# Side-chain replacements in a nanobody against a DUF2922 protein

The target is a DUF2922 domain-containing protein from Tissierellales.

Target sequence: MAESKIQMNFKTSGNKKVSISVDNPKESLTSTDIKNVMDGIVTANIFDYKGESLAEVVNAKTITTETEEITF

Starting nanobody, numbered sequentially along the chain: DVQLVESGGGLVQAGGSLRLSCAASGFTSESYIMYWGRQAPGKGREWVSGIVALVGLTAYASSVKGRFTISRDNAKNTLYLQMNNLKPEDTALYYCAKLDFDRGPKYYWGQGTQVTVSS

All structures and binding effects here come from computation, not measurement.

## L54G/F101W/Y107G

Were the binder to carry L54G/F101W/Y107G, how would it fare relative to the starting design?

Result: Likely worse. Originally, binder L54 rests on target V37, binder F101 covers target N36, V37 and G40, and binder Y107 hydrogen-bonds to the target backbone at T43. The glycines remove two contacting side chains, but the mutant cannot be placed reliably, leaving the cause uncertain.

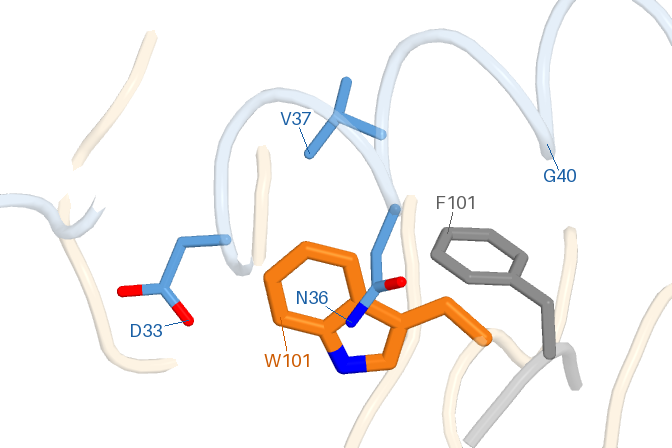
F101W beside target D33, N36, V37 and G40, with the old side chain gray, the new one orange and target residues blue. Dashes in these pictures mark polar contacts in a single prediction; some don't hold up in repeat predictions, and the text doesn't count them.

## V52I/L54Q/Y107Q

Does V52I/L54Q/Y107Q reduce the binder's predicted affinity?

Result: Yes, it does. In CDR2, binder V52 touches target V37 and I41, with binder L54 alongside. No dependable pose emerges for the mutant, though polar glutamine plausibly suits this hydrophobic helix face less well than leucine.

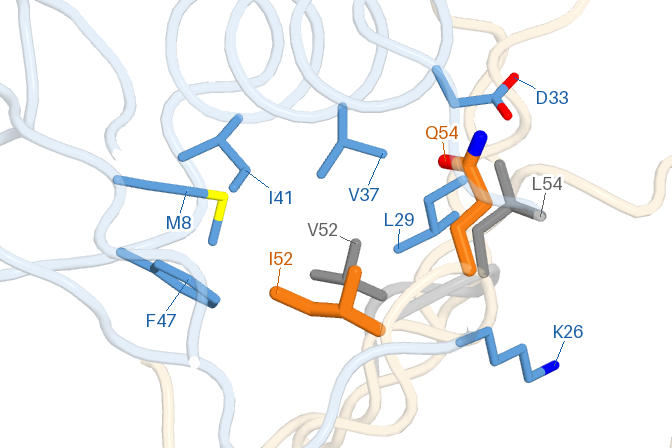
L54Q and V52I near target L29, V37 and I41.

## Y35F/F101N/Y107F

Does Y35F/F101N/Y107F leave binding better or worse than the running best?

Result: Worse, by prediction. Binder Y35, which lies against target I46, loses its hydroxyl, as does the hydrogen-bonding Y107. Asparagine also replaces a ring that covers the target helix. Any of these could matter, since the new arrangement is unresolved.

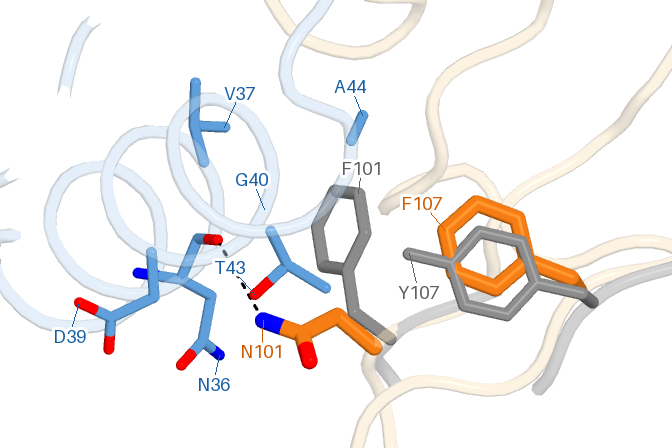
Y107F and F101N near target N36, V37, G40 and T43.

## I33V/L54N

How would a binder carrying I33V/L54N compare with the running best?

Result: Likely worse. Valine shortens binder I33, which meets target G40, I41 and I46, while asparagine replaces the leucine on target V37. Both reduce hydrophobic surface, a possible explanation, although the mutant has no trustworthy pose.

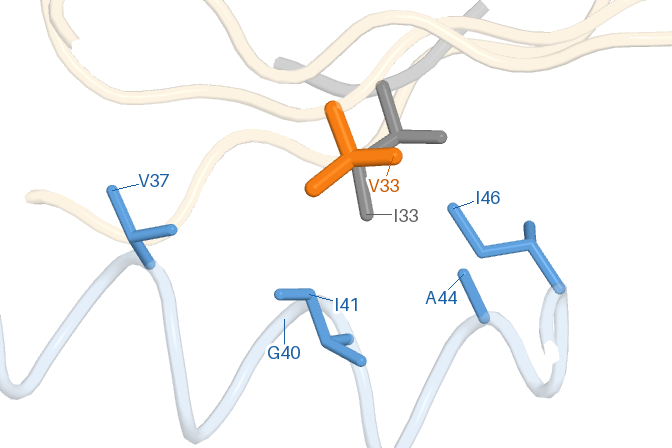
I33V near target G40, I41, A44 and I46.

## A53D/T58S/F101E

Does A53D/T58S/F101E weaken computed binding?

Result: Yes, it weakens it. Binder A53 and T58 have no lasting target contacts, whereas F101 lies on an uncharged patch of the target helix. Burying glutamate there would probably be costly, but the mutant's placement is too uncertain to tell.

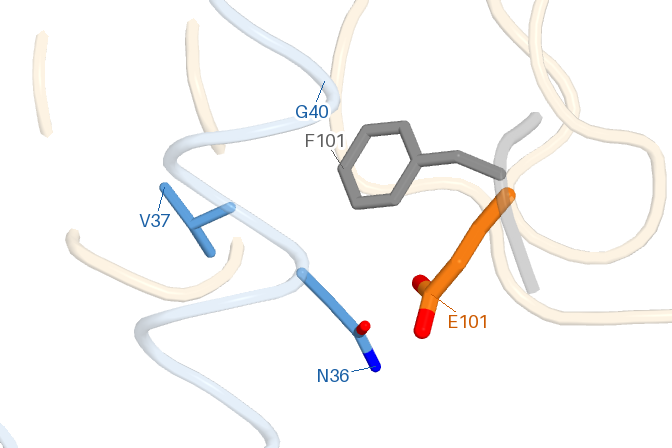
F101E beside target N36, V37 and G40.

## I33V/A59I

Is binding better or worse with I33V/A59I?

Result: Neither; predicted binding is about equal, so the starting design stays. Binder V33 trades its earlier partners for target A44, while binder I59 keeps target F47 and adds I46. Binder L57 and Y107 also gain packing on target F47 and T43, respectively. Gains and losses may cancel.

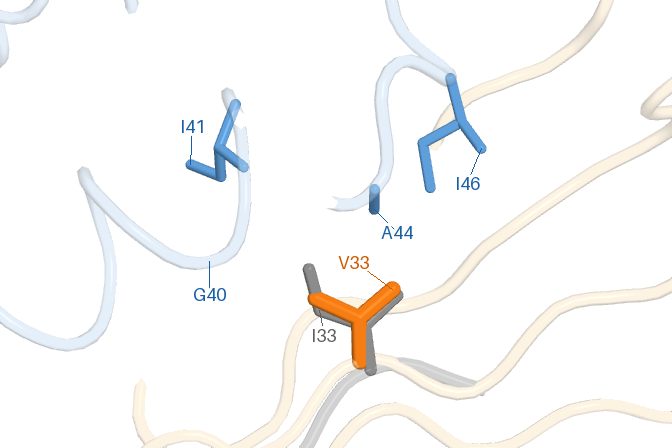
I33V among target G40, I41, A44 and I46.

## G50P/V52L/L54F

How would the binder fare with G50P/V52L/L54F?

Result: Likely worse than the running best. Binder G50 makes no steady contact, but proline could strain its backbone. The other replacements enlarge side chains already touching target V37 and might crowd it. Without a reliable pose, both ideas remain conjecture.

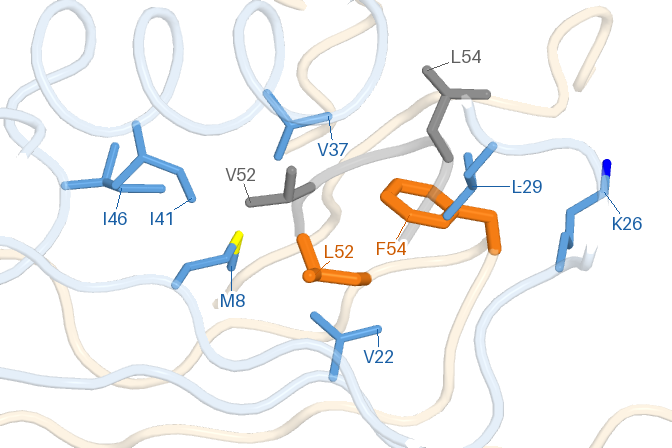
L54F and V52L near target V22, L29, V37 and I41.

## S31H/F101L/Y107I

Does S31H/F101L/Y107I reduce predicted affinity?

Result: No, it raises it, and this mutant becomes the running best. Binder L101 keeps target N36 and V37 while giving up G40, which binder L99 now touches instead of target A44. Binder I107 packs against target T43 in place of the hydrogen bond, and binder H31 grazes target D33. Binder Y35 and L57 gain target A44 and F47, respectively. Aliphatic side chains may fit CDR3 to the helix better, though no replacement is tested alone.

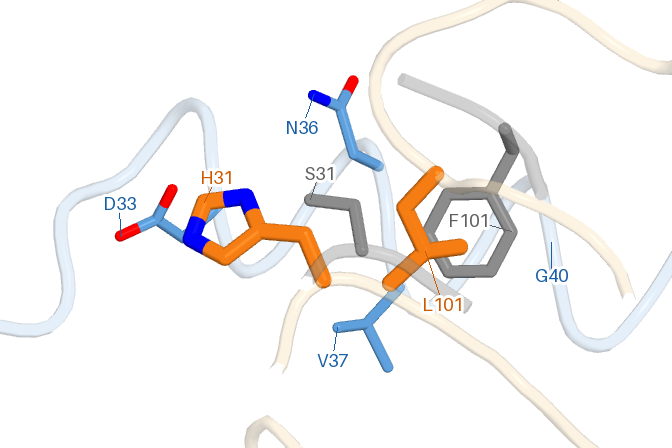
F101L and S31H beside target D33, N36, V37 and G40.

## L54I/V55M/P105S

Does L54I/V55M/P105S leave binding better or worse?

Result: Neither; modelled binding is about level, and the running best stands. Binder L54 by now touches target L29, D33 and V37, of which isoleucine keeps only L29. Binder M55 reaches beyond target V22 and V37 to M8, L29 and I34, and binder S105 settles against target T43, which proline only brushes. The extra reach brings no net benefit.

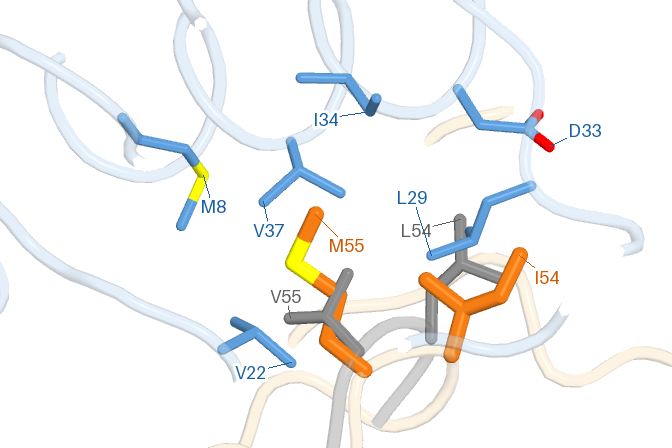
V55M and L54I near target M8, V22, L29, I34 and V37.

## E30D/P105L/K106P

Were the binder to carry E30D/P105L/K106P, how would it fare?

Result: Likely better than the running best, so all three replacements carry forward. Binder L105 lies on target D39 and G40, replacing proline's faint touch on T43. Glycine leaves the helix surface open, and leucine plausibly fills that space. Binder D30 preserves the salt bridge to target K26, and binder position 106 still has no steady partner. Binder L99 regains target A44, while binder L57 loses target F47.

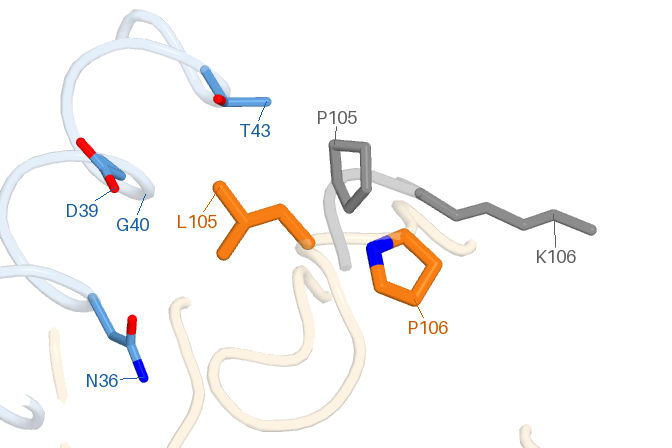
P105L and K106P near target N36, D39, G40 and T43.

## D30G/Y35V/L99V

Does D30G/Y35V/L99V lower the expected affinity?

Result: Yes, sharply. Binder G30 cannot form the salt bridge to target K26. Binder V35 keeps target I46 but loses A44, and binder V99 keeps target A44 but loses G40 and T43. A backbone hydrogen bond from binder L101 to target N36 also disappears. The smaller residues seem unable to span the gap.

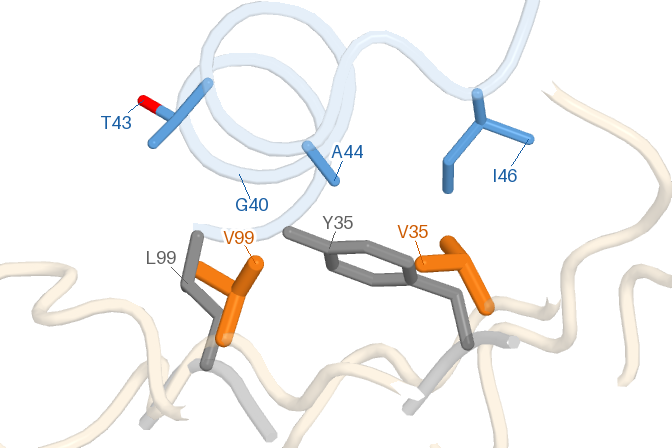
L99V and Y35V near target G40, T43, A44 and I46.

## L54G/V55A/L101Y

Is binding better or worse with L54G/V55A/L101Y?

Result: Far worse, by prediction. Binder L54 and V55 together cover target V22, L29, D33 and V37, so trimming both probably uncovers a largely hydrophobic patch. Tyrosine also adds bulk where binder L101 meets target N36 and V37. The mutant's own contacts cannot be assigned.

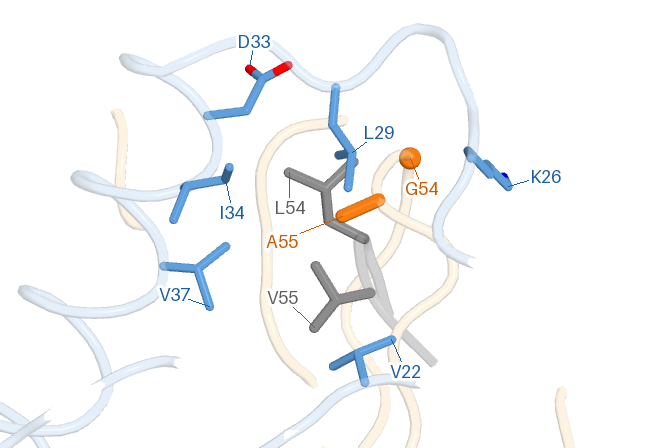
V55A and L54G near target V22, L29, D33 and V37.

## S29D/T58I

How would a binder with S29D/T58I compare with the running best?

Result: Likely better, and it becomes the new running best. Neither position holds a steady target contact before or after. Binder L57, next to the new isoleucine, regains target F47, which suggests an indirect effect on CDR2. The contacts do not otherwise explain the gain.

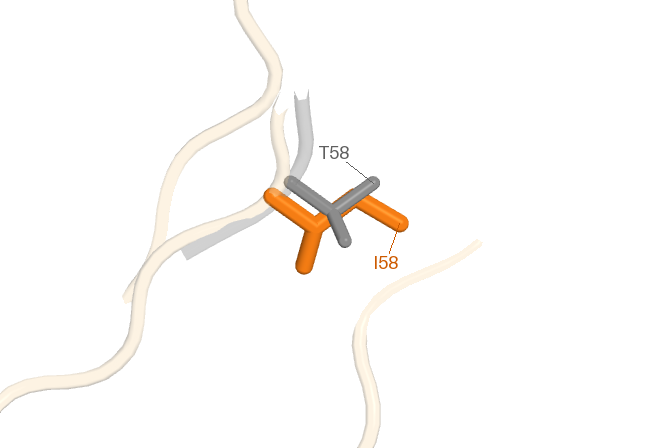
T58I, with no target residue close enough to draw.

## A59Y/L101Q/L105S

Does A59Y/L101Q/L105S reduce computed affinity?

Result: Yes, greatly. Binder Y59 adds target I46 to F47, but binder S105 lets go of target D39 and G40. Binder Q101 still touches target N36 and V37, without the backbone hydrogen bond. Binder L57 and L99 lose target V22 and A44, respectively. Exchanging two leucines for polar residues probably loosens CDR3's hold.

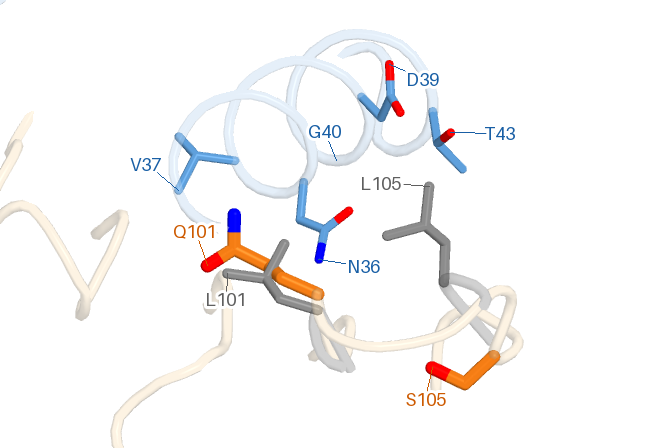
L101Q and L105S near target N36, V37, D39 and G40.

## A53P/L101F/I107L

Does A53P/L101F/I107L leave binding better or worse?

Result: Worse, as modelled. Restoring binder F101 retains packing on target N36 and V37 but forfeits the backbone hydrogen bond. Binder L107 loses a faint touch on target T43, and binder P53 has no steady partner. Although binder I33 gains target I46, binder V52 and L105 lose target I41 and G40, respectively. The larger ring may shift the fit.

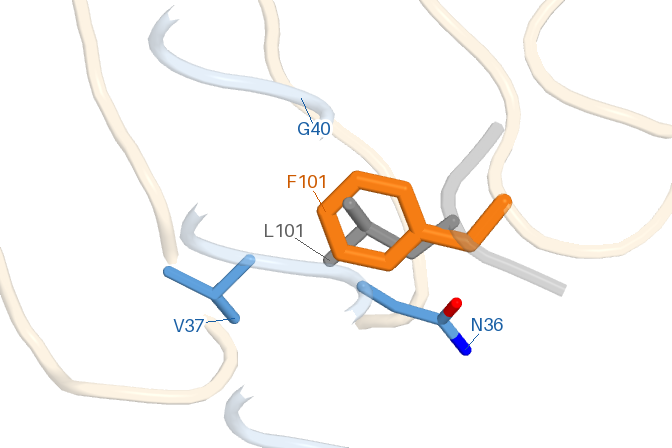
L101F beside target N36, V37 and G40.

## Y35N/L54G/L57Q

How would the binder fare with Y35N/L54G/L57Q?

Result: Likely far worse than the running best. Binder Y35 covers target A44 and I46, and binder L57 covers target I20, V22 and F47. Amides probably match these nonpolar surfaces poorly, and glycine removes the binder's L54 side chain as well. No convincing pose is found.

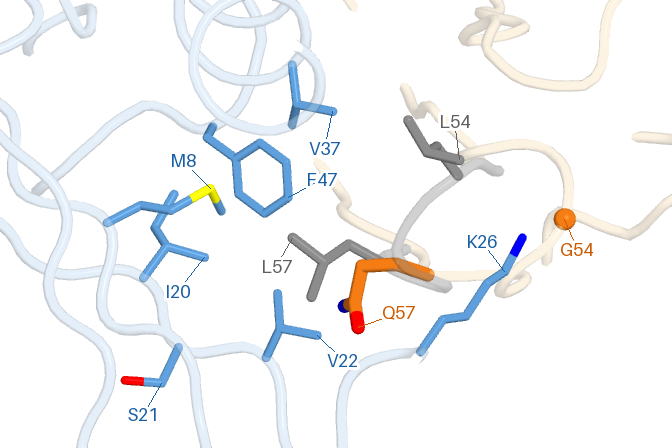
L57Q and L54G, laid onto the earlier design's pose, near target I20, V22, V37 and F47.

## I33V/V55L/L105Q

Does I33V/V55L/L105Q weaken predicted binding?

Result: Yes, it does. Binder V33 loses target G40 and I41 and only skims I46, while binder L55 adds target M8 and L29. Binder Q105 stays against target D39 and hydrogen-bonds to the target backbone at N36 and G40, but binder L101 loses its own bond to N36. The new contacts apparently fail to repay the losses.

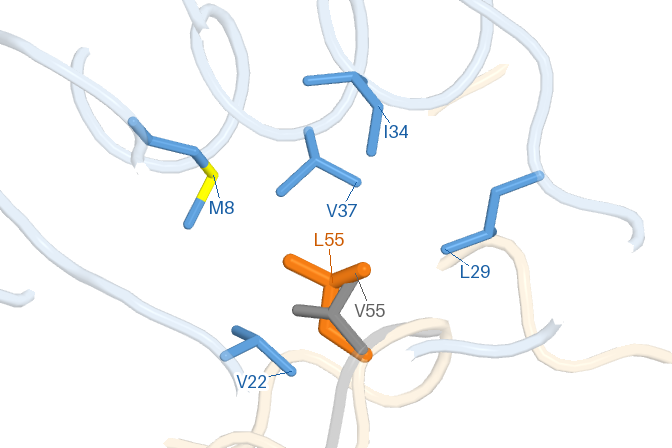
V55L among target M8, V22, L29, I34 and V37.

## L99N/L105Q

Is binding better or worse with L99N/L105Q?

Result: Worse, by prediction. Binder N99 exchanges packing on target G40, T43 and A44 for a hydrogen bond to the G40 backbone. Binder Q105 keeps target D39, loses G40 and bonds to the N36 backbone. Amides must shed water to make such bonds, which may be why the leucines do better.

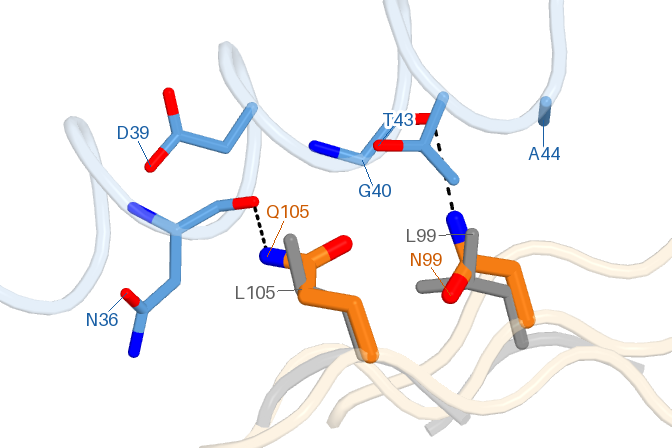
L105Q and L99N near target N36, D39, G40, T43 and A44.

## V55I/L99D/L105H

Were the binder to carry V55I/L99D/L105H, how would it fare?

Result: Likely far worse than the running best. Binder D99 hardly reaches target G40, T43 and A44, and puts a charge where leucine packed, a plausible penalty. Binder H105 keeps target D39 but swaps G40 for N36. Binder I55 adds target M8, while binder L57 loses target V22.

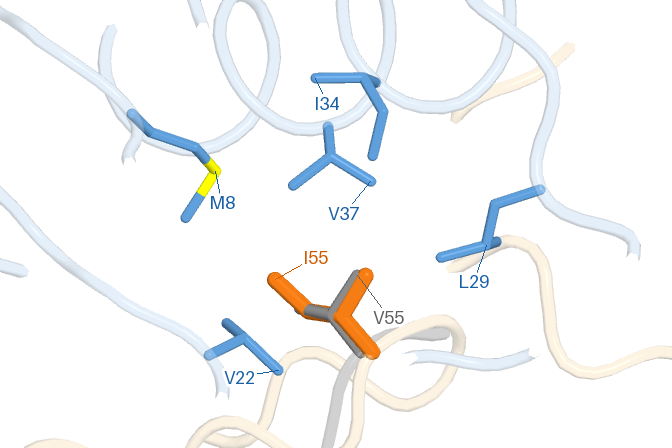
V55I among target M8, V22, L29, I34 and V37.

## What the predictions favor

The overall best design carries S29D/E30D/S31H/T58I/F101L/P105L/K106P/Y107I. It is predicted to bind far better than the start, with moderate confidence in its modelled interface.

Final sequence: DVQLVESGGGLVQAGGSLRLSCAASGFTDDHYIMYWGRQAPGKGREWVSGIVALVGLIAYASSVKGRFTISRDNAKNTLYLQMNNLKPEDTALYYCAKLDLDRGLPIYWGQGTQVTVSS

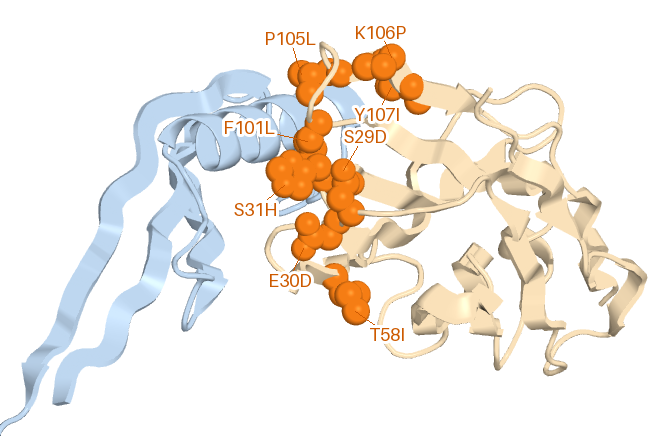
The final complex, with the target pale blue, the binder pale orange and side chains that differ from the start as orange spheres.

The predictions favor hydrophobic coverage of the target helix from N36 to A44, with leucines at binder positions 99, 101 and 105, supported by I33 and V52. Aliphatic binder residues L54, V55 and L57 extend that coverage to target I20, V22, L29 and F47. The binder's aromatic Y35 and W47 meet the target loop around I46, and an acidic residue at binder position 30 pairs with target K26.

Because the replacements come in groups, single-position preferences are inferences. With that caution, the predictions argue against shrinking binder Y35, cutting L54 to glycine, replacing L101 with an aromatic residue, or exchanging the interface leucines for polar or charged side chains, even when these form new hydrogen bonds.